Engineer: A phenylalanine on a loop of our target, a DUF3574 domain-containing protein from Weeksellaceae, lies against three side chains of a 70-residue minibinder.

The target is MKKLLTLLVLFLGLGMANAQNEKFNTFYIYNFINTSDAKTAVFTPIVTIQVENADNSEVRHEIHNQFTAYLKDYVKKKMGIDGVATFGRGEVWLRSVELDREEELAYTAKYQKDKKILFTGSDFDFKFVNPKK

The starting binder is PNPRLVERYERLYFKLFEIYGYPREGRGPSPSFLRLRRELEQIYNDYAVGRIDDAEFRRRLEEFAEKLRQ

Predicted structure:
């Protein structure tokens, strides 16, 4: 009786944990920065980041902070550009981020026709440093 | 730039994602999300380039936050 009940509780615990968790271990993000004169925008590629709990709001905030800071530093040091970046466009579904980036590029080309669109180079090498454990 | 106000902007930026979010995989951002995000980003751009001061930035952030509660 006691051993059967113990096995049942252990079995239910394992089943409930598996059924309740959709785990996101990958985050996708891009950003862009506008020059101070508003005549140029510099777009990043979509960067793939491996991180536990990629849908957690604090994890996402930290990724956005680091990515935006890296982009600002990259364009300043590597391209000689001062500018204003958004806070970034990221999600746990790659296709959603692809569509967002496509939409932003299309919007810029259609409604900001005098703005030059540039891209970060192959030396754009962002690495997320997970502050937590 | 005032770091406390920038942090308020960043919090609103993510609150916008929480309310509207991207739809499930295979869907892009909605027109409402795009419009609101562009509005919020314009408020920040104006502040970052010095077109508006701290007081005006704070006021516009509060107006935007109230809009999200509706």
């Amino acid at each position: 009786m006691k051993k059967l009940l113990t096995l049942l509780v252990l079995f239910l615990g394992l089943g409930m944990a598996n059924a309740q968790n959709e785990k996101f271990n990958t985050f996708y993000i891009y950003n862009f920065i506008n020059t101070s004169d508003a005549k140029t925008a510099v777009f990043t590629p979509i960067v793939t980041i491996q991180v536990e709990n990629a849908d957690n709001s604090e994890v996402r905030h930290e990724i956005h902070n680091q990515f935006t800071a890296y982009l600002k530093d990259y364009v300043k040091k590597k391209m000689g550009i001062d500018g204003v970046a958004t806070f970034g466009r990221g999600e746990v579904w790659l296709r959603s981020v692809e569509l967002d980036r496509e939409e932003e590029l299309a919007y810029t080309a259609k409604y900001q026709k005098d703005k030059k669109i540039l891209f970060t180079g192959s030396d754009f090498d962002f690495k997320f440093v997970n502050p937590k454990k | 730039p005032n770091p406390r106000l920038v942090e308020r902007y960043e919090r609103l930026y993510f609150k916008l994602f929480e309310i509207y979010g991207y739809p499930r995989e295979g869907r892009g951002p909605s027109p409402s999300f795009l419009r609101l995000r562009r509005e919020l980003e314009q408020i920040y751009n104006d502040y970052a380039v010095g077109r508006i001061d701290d007081a005006e930035f704070r006021r516009r952030l509060e107006e935007f936050a109230e809009k999200l509660r509706q």

Analyst: That is target F87, which meets binder helix 1. The binder's loop passes target W93 and S96, and helix 2 reaches from target Y107 to V84. Every structure and outcome here is computed, not measured.

Engineer: The start is our baseline. Binder E10 and Y13 rest on target F87, and Y13 hydrogen-bonds to the G88 backbone. Which way does affinity move with E10→F/Y13→I?

Analyst: Sharply downward, in the prediction. No reliable bound arrangement emerges for this candidate, so contacts cannot tell us which mutation is responsible.

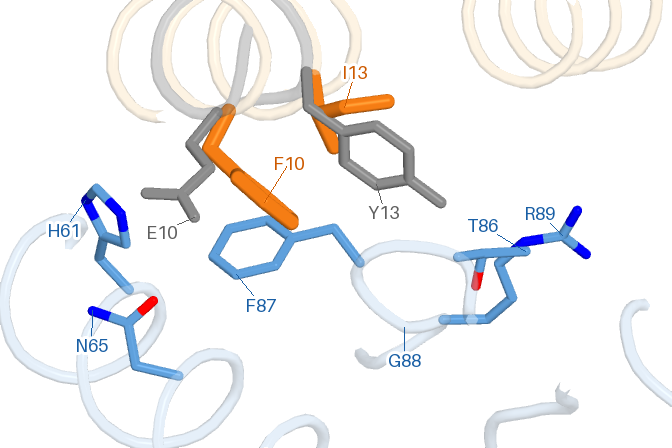
E10→F/Y13→I laid onto the starting pose near target F87 and G88, with old side chains gray, new ones orange and target residues blue. Each close-up shows one of several predicted models, with close polar atoms joined by dashes; the text counts only contacts that most of the models share.

Engineer: Binder G26 grazes target R95, S96 and L99, and binder V49 grazes V84. Classify the effect of G26→Y/V49→Y.

Analyst: Predicted binding decreases. Y26 finds no lasting partner. Y49 bonds to the target backbone at N34, T35, S36 and V84, but binder Y13 loses its G88 bond, which may outweigh that.

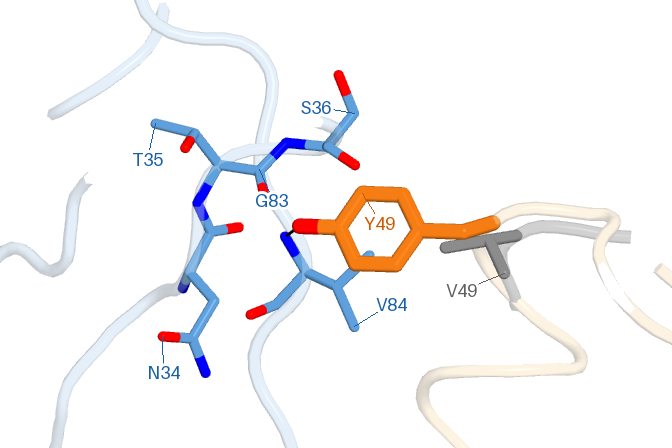
V49→Y beside target N34, T35, S36 and V84.

Engineer: Binder P23 skims target W93 and S96, while E25 leans on W93. Predict the consequence of P23→N/E25→I.

Analyst: Probably no change in engagement. Both replacements only brush the target, suggesting these side chains contribute little.

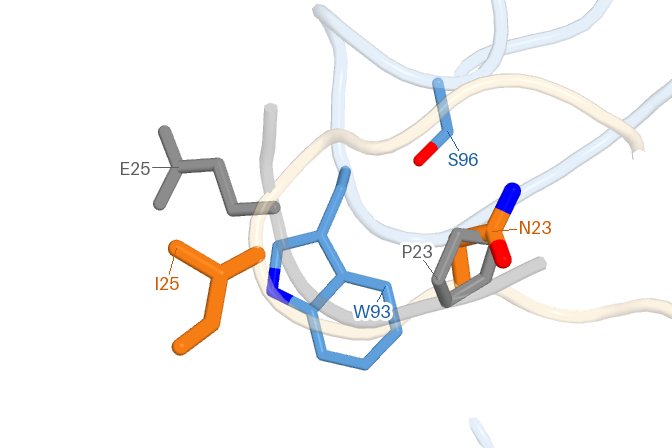
P23→N/E25→I beside target W93 and S96.

Engineer: Binder F17 hardly reaches target H64, and binder N45 hardly reaches V84. What does F17→Q/N45→F do?

Analyst: It enhances predicted binding and becomes the baseline. Q17 makes only glancing contact, while F45 settles against target N34, T35, S36, A38 and V84. The ring plausibly fills unused surface, though neither mutation is tested alone.

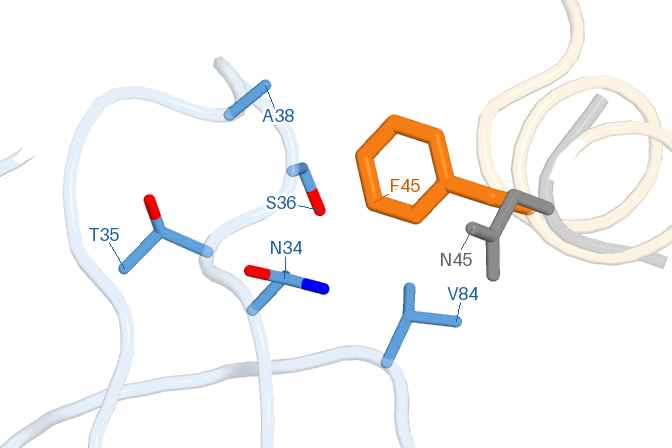
N45→F beside target N34, T35, S36, A38 and V84.

Engineer: Binder R38 now forms salt bridges with target E103 and E104 and lies against Y107, and binder V49 touches S36. Where does affinity go with R38→H/V49→Y?

Analyst: Downward, as modelled. H38 trades the bridges for a hydrogen bond to E104. Y49 again bonds to target backbone, but binder F45 loses target S36 and A38, so the tyrosine may crowd it.

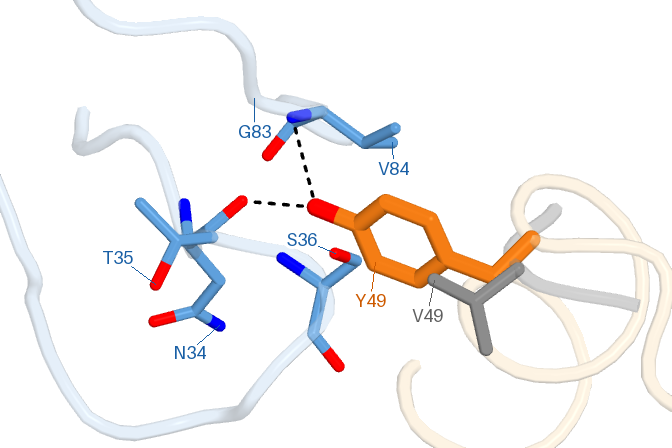
V49→Y near target N34, S36 and V84.

Engineer: Binder G28 grazes target L99, and R38 has those same bridges. How would you classify G28→F/R38→S?

Analyst: Greatly decreased predicted binding. F28 reaches target E103, but S38 has no steady partner, and binder R27 loses its backbone bond to S96. Lost charge pairing and a disturbed loop could both contribute.

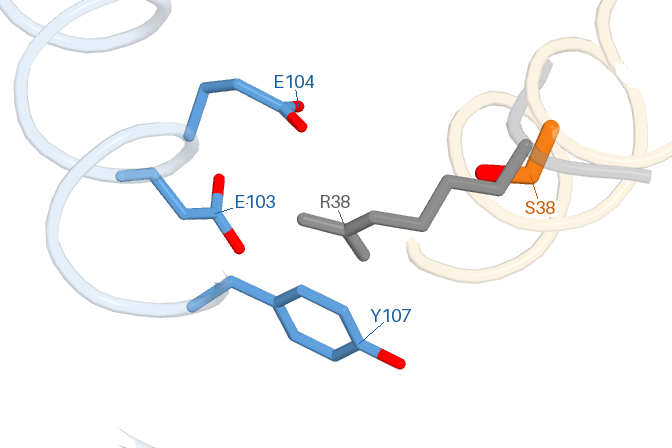
R38→S beside target E103, E104 and Y107.

Engineer: Binder E10 sits on target F87, and binder R24 on W93. What do you expect from E10→Q/R24→K?

Analyst: Probably stronger engagement, and this candidate becomes the baseline. Q10 keeps F87 and adds a hydrogen bond to target H61, while K24 only skims S96. A neutral amide may suit this aromatic patch better than a carboxylate.

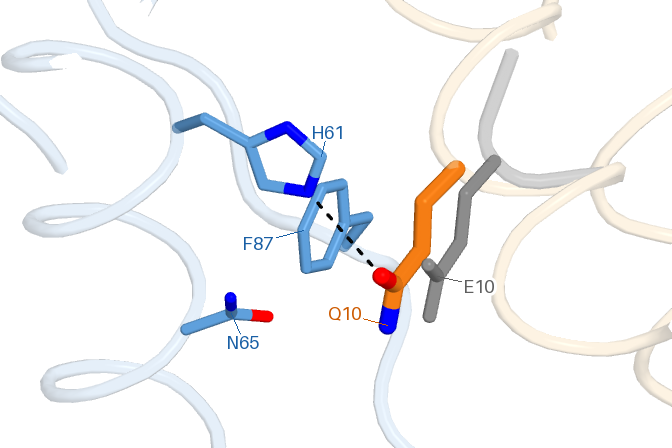
E10→Q beside target H61, N65 and F87.

Engineer: Binder R38 pairs with target E104, and binder E41 with target R89. Explain what R38→D/E41→R does.

Analyst: It severely impairs modelled binding. D38 bonds to target Y107 and R41 takes over E104, but the binder shifts and its Y13 loses its hydrogen bonds. The charges apparently need their original arrangement.

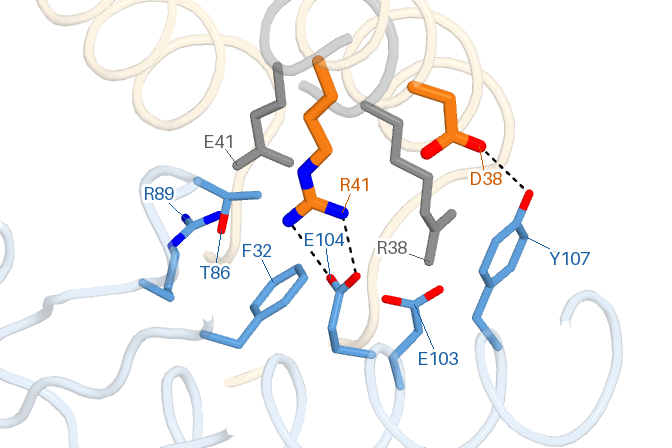
R38→D/E41→R beside target F32, R89, E104 and Y107.

Engineer: Binder Q10 bonds to target H61, and the backbone of binder R27 to S96. Which way does Q10→R/R27→E move affinity?

Analyst: Nowhere much in the prediction, so the baseline stays. R10 keeps F87 but drops the H61 bond. E27 retains the S96 bond, and a backbone interaction would understandably tolerate charge reversal.

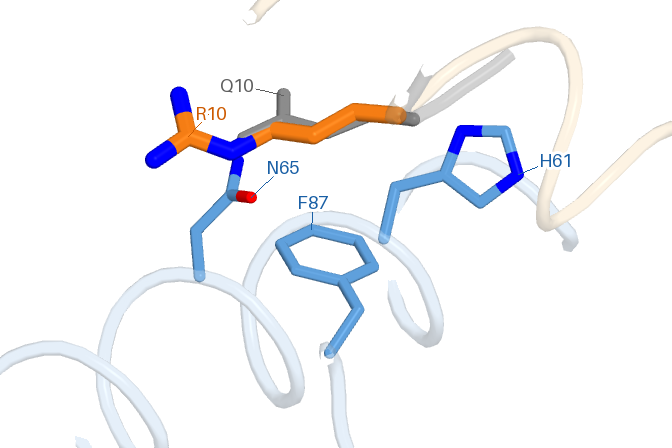
Q10→R beside target H61, N65 and F87.

Engineer: Binder Y13 covers target F87 and bonds to G88 and R89, while binder E25 touches W93. Classify Y13→S/E25→D.

Analyst: Computed binding decreases. S13 scarcely reaches F87, and D25 holds nothing steadily. Both side chains seem too short for the old contacts.

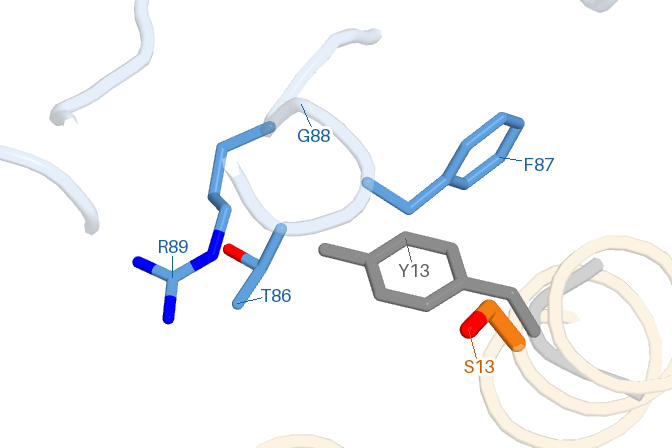
Y13→S beside target F87, G88 and R89.

Engineer: Binder Y22 touches target E91 and S96 and bonds to D100. Binder P23 grazes W93, and L34 meets target E103. Predict the result of Y22→P/P23→K/L34→M.

Analyst: Probably stronger engagement, giving a new baseline. P22 keeps only S96, K23 remains peripheral, and M34 spans E103 and E104. Binder P29 also gains target L99. Proline may settle the loop while flexible methionine extends the packing, but their effects cannot be separated.

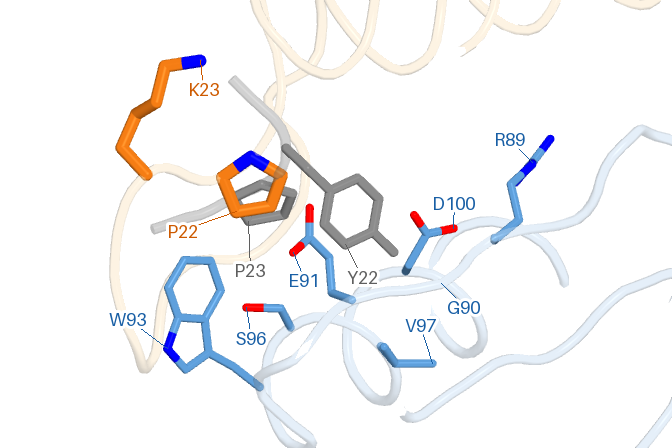
Y22→P/P23→K beside target E91, W93, S96 and D100.

Engineer: Binder Y9 skims target F87, Q10 bonds to target H61, and F14 nestles among target H61, H64 and F87. What does Y9→I/Q10→I/F14→R do?

Analyst: It impairs predicted binding. Both isoleucines touch F87, and R14 forms a salt bridge with target E58 but leaves H64 and F87. That bridge probably cannot repay the lost aromatic packing and hydrogen bond.

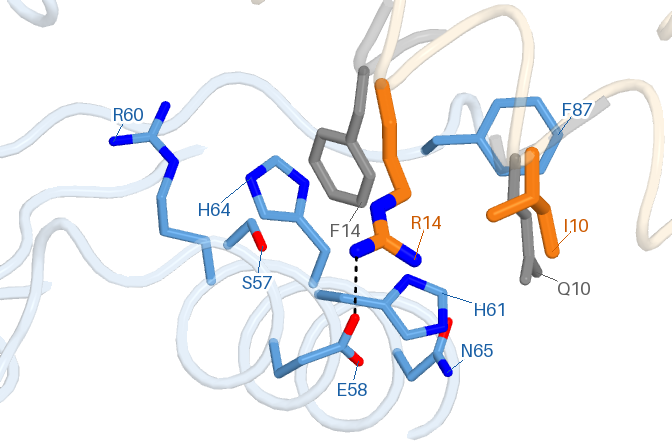
Q10→I/F14→R beside target E58, H61, H64 and F87.

Engineer: Binder Y13 bonds to target G88, while binder P22 and V49 touch target S96 and S36 respectively. Where does Y13→F/P22→Y/V49→L take affinity?

Analyst: Downward, by prediction. Y22 regains target D100 and L49 adds V84, yet F13, lacking a hydroxyl, keeps only F87. Losing the G88 bond or the loop proline could explain it.

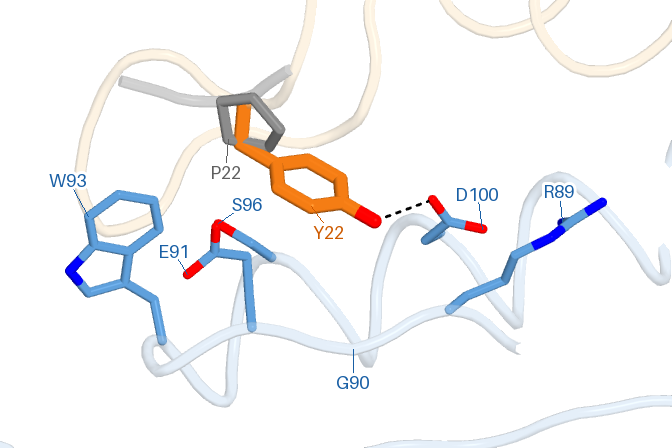
P22→Y beside target E91, W93, S96 and D100.

Engineer: Binder Y9 skims target F87, Q10 bonds to target H61, and M34 spans target E103 and E104. Classify Y9→W/Q10→T/M34→Y.

Analyst: Modelled binding decreases. W9 and T10 touch F87, but the H61 bond goes, and Y34 keeps only E103. The binder's loop also loses contacts with target S96, L99 and D100, perhaps displaced by the bulkier ring.

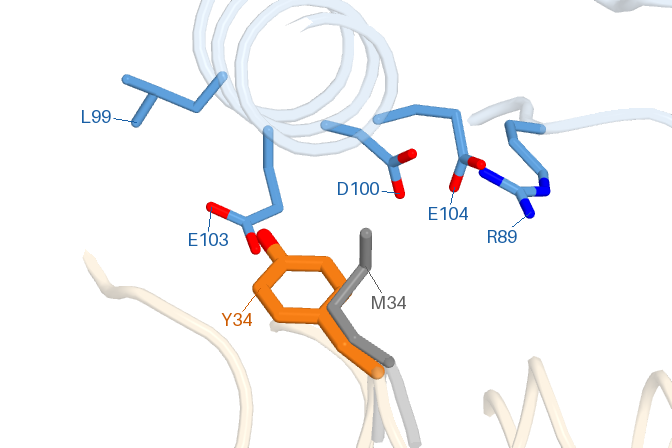
M34→Y beside target D100, E103 and E104.

Engineer: Binder Y13 holds target F87 and G88, E25 touches target W93, and R38 pairs with target E104. What should follow from Y13→P/E25→D/R38→H?

Analyst: Probably far weaker engagement. P13 touches F87 and H38 bonds to E104, but D25 disengages, the pose shifts, and binder Q10 and F14 leave F87. Proline likely distorts helix 1.

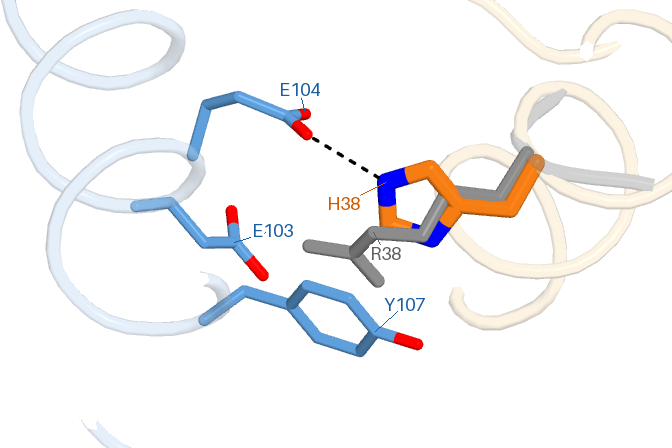
R38→H beside target E103, E104 and Y107.

Engineer: Binder P22 touches target S96. Binder R37 pairs with target D100 and lies against R89 despite their like charges. Explain the effect of P22→Y/R37→W.

Analyst: It greatly impairs predicted binding. Y22 bonds to D100, and W37 stays against R89 but forfeits the salt bridge. That bridge may matter more than relieving the repulsion, though the proline is lost too.

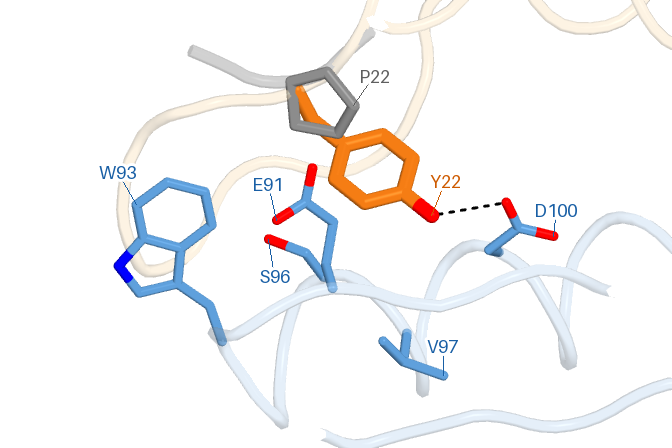
P22→Y near target E91, S96 and D100.

Engineer: Binder K24 brushes target W93 and S96, and R37 has that D100 bridge. Which way does affinity move with K24→R/R37→K?

Analyst: It is expected to stay about level, and the baseline stands. R24 remains marginal, and K37 preserves the bridge, suggesting either positive side chain serves.

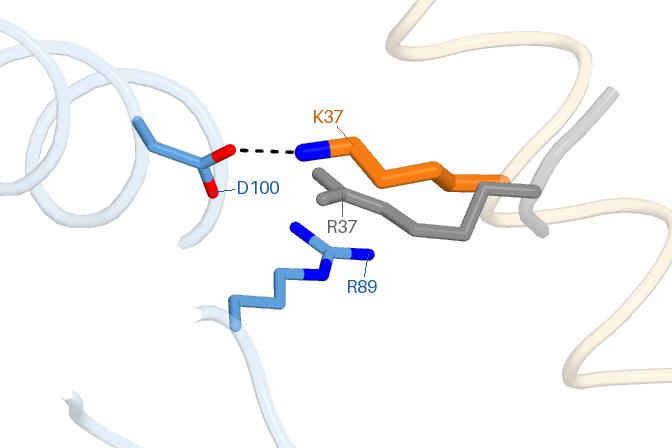
R37→K beside target R89 and D100.

Engineer: Binder K24 has those light contacts, and R38 meets target E104 and Y107. Classify K24→T/R38→H.

Analyst: Predicted binding is essentially unchanged, so neither mutation is kept. T24 stays peripheral, while H38 hydrogen-bonds to E104 and rests on Y107. Histidine looks tolerable, which points to its companion mutations in the earlier losses.

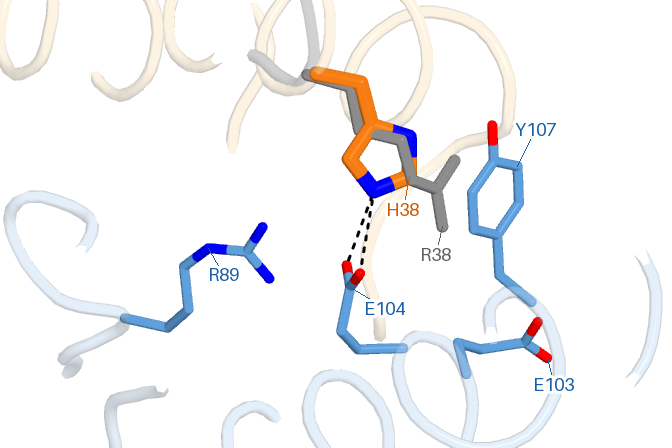
R38→H near target R89, E104 and Y107.

Engineer: Binder Y13 holds target F87 and G88, and binder G28 grazes S96 and L99. Predict the consequence of Y13→S/G28→P.

Analyst: Probably weaker engagement. P28 gains packing against L99, but S13 loses the G88 bond and most contact with F87. Every candidate replacing Y13 fares worse, which suggests it matters, although it never changes alone.

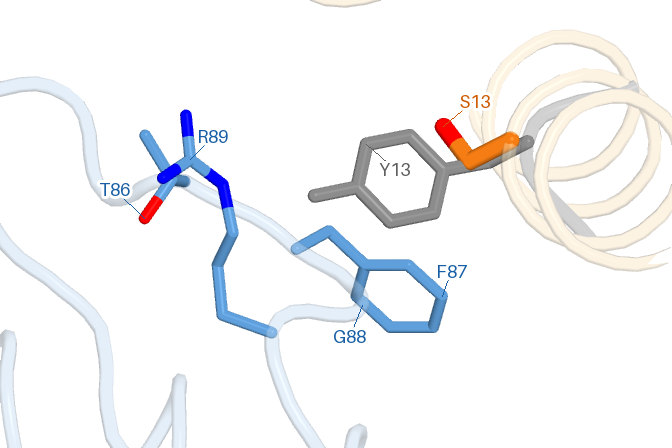
Y13→S near target T86, F87 and G88.

Engineer: Which design comes out best overall?

Analyst: The one carrying F17→Q/N45→F, E10→Q/R24→K and Y22→P/P23→K/L34→M. It is predicted to bind far better than the start, with a confidently modelled interface.

Its sequence is PNPRLVERYQRLYFKLQEIYGPKKEGRGPSPSFMRLRRELEQIYFDYAVGRIDDAEFRRRLEEFAEKLRQ

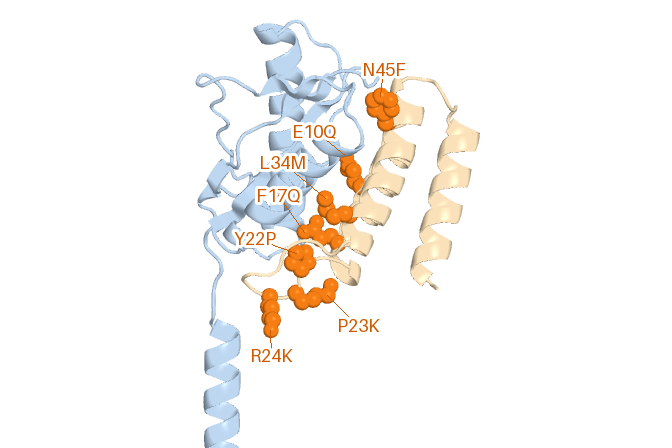
The final complex, with the target pale blue, the binder pale orange and side chains that differ from the start as orange spheres.

Engineer: What does this target want from a binder?

Analyst: Around target F87, the predictions favor aromatic packing with well-placed hydrogen bonds: binder Y13 to the G88 backbone, F14 against target H61 and H64, and an amide at position 10 for H61. In the final model, binder Q17 also bonds to target G90 and E91.

On helix 2, they favor matched charges: arginine or lysine at 37 for target D100, arginine at 38 for E104, with histidine tolerated, and glutamate at 41 for R89. Methionine at binder 34, phenylalanine at 45 beside target V84, and proline at 22 each belong to an improved combination. Loop positions 23 and 24 are more forgiving.

The predictions argue against replacing binder Y13, swapping the helix 2 charges, or putting tyrosine at 49. Since the mutations come in groups, these are inferences, but added contacts repeatedly fail to compensate when established ones are disturbed.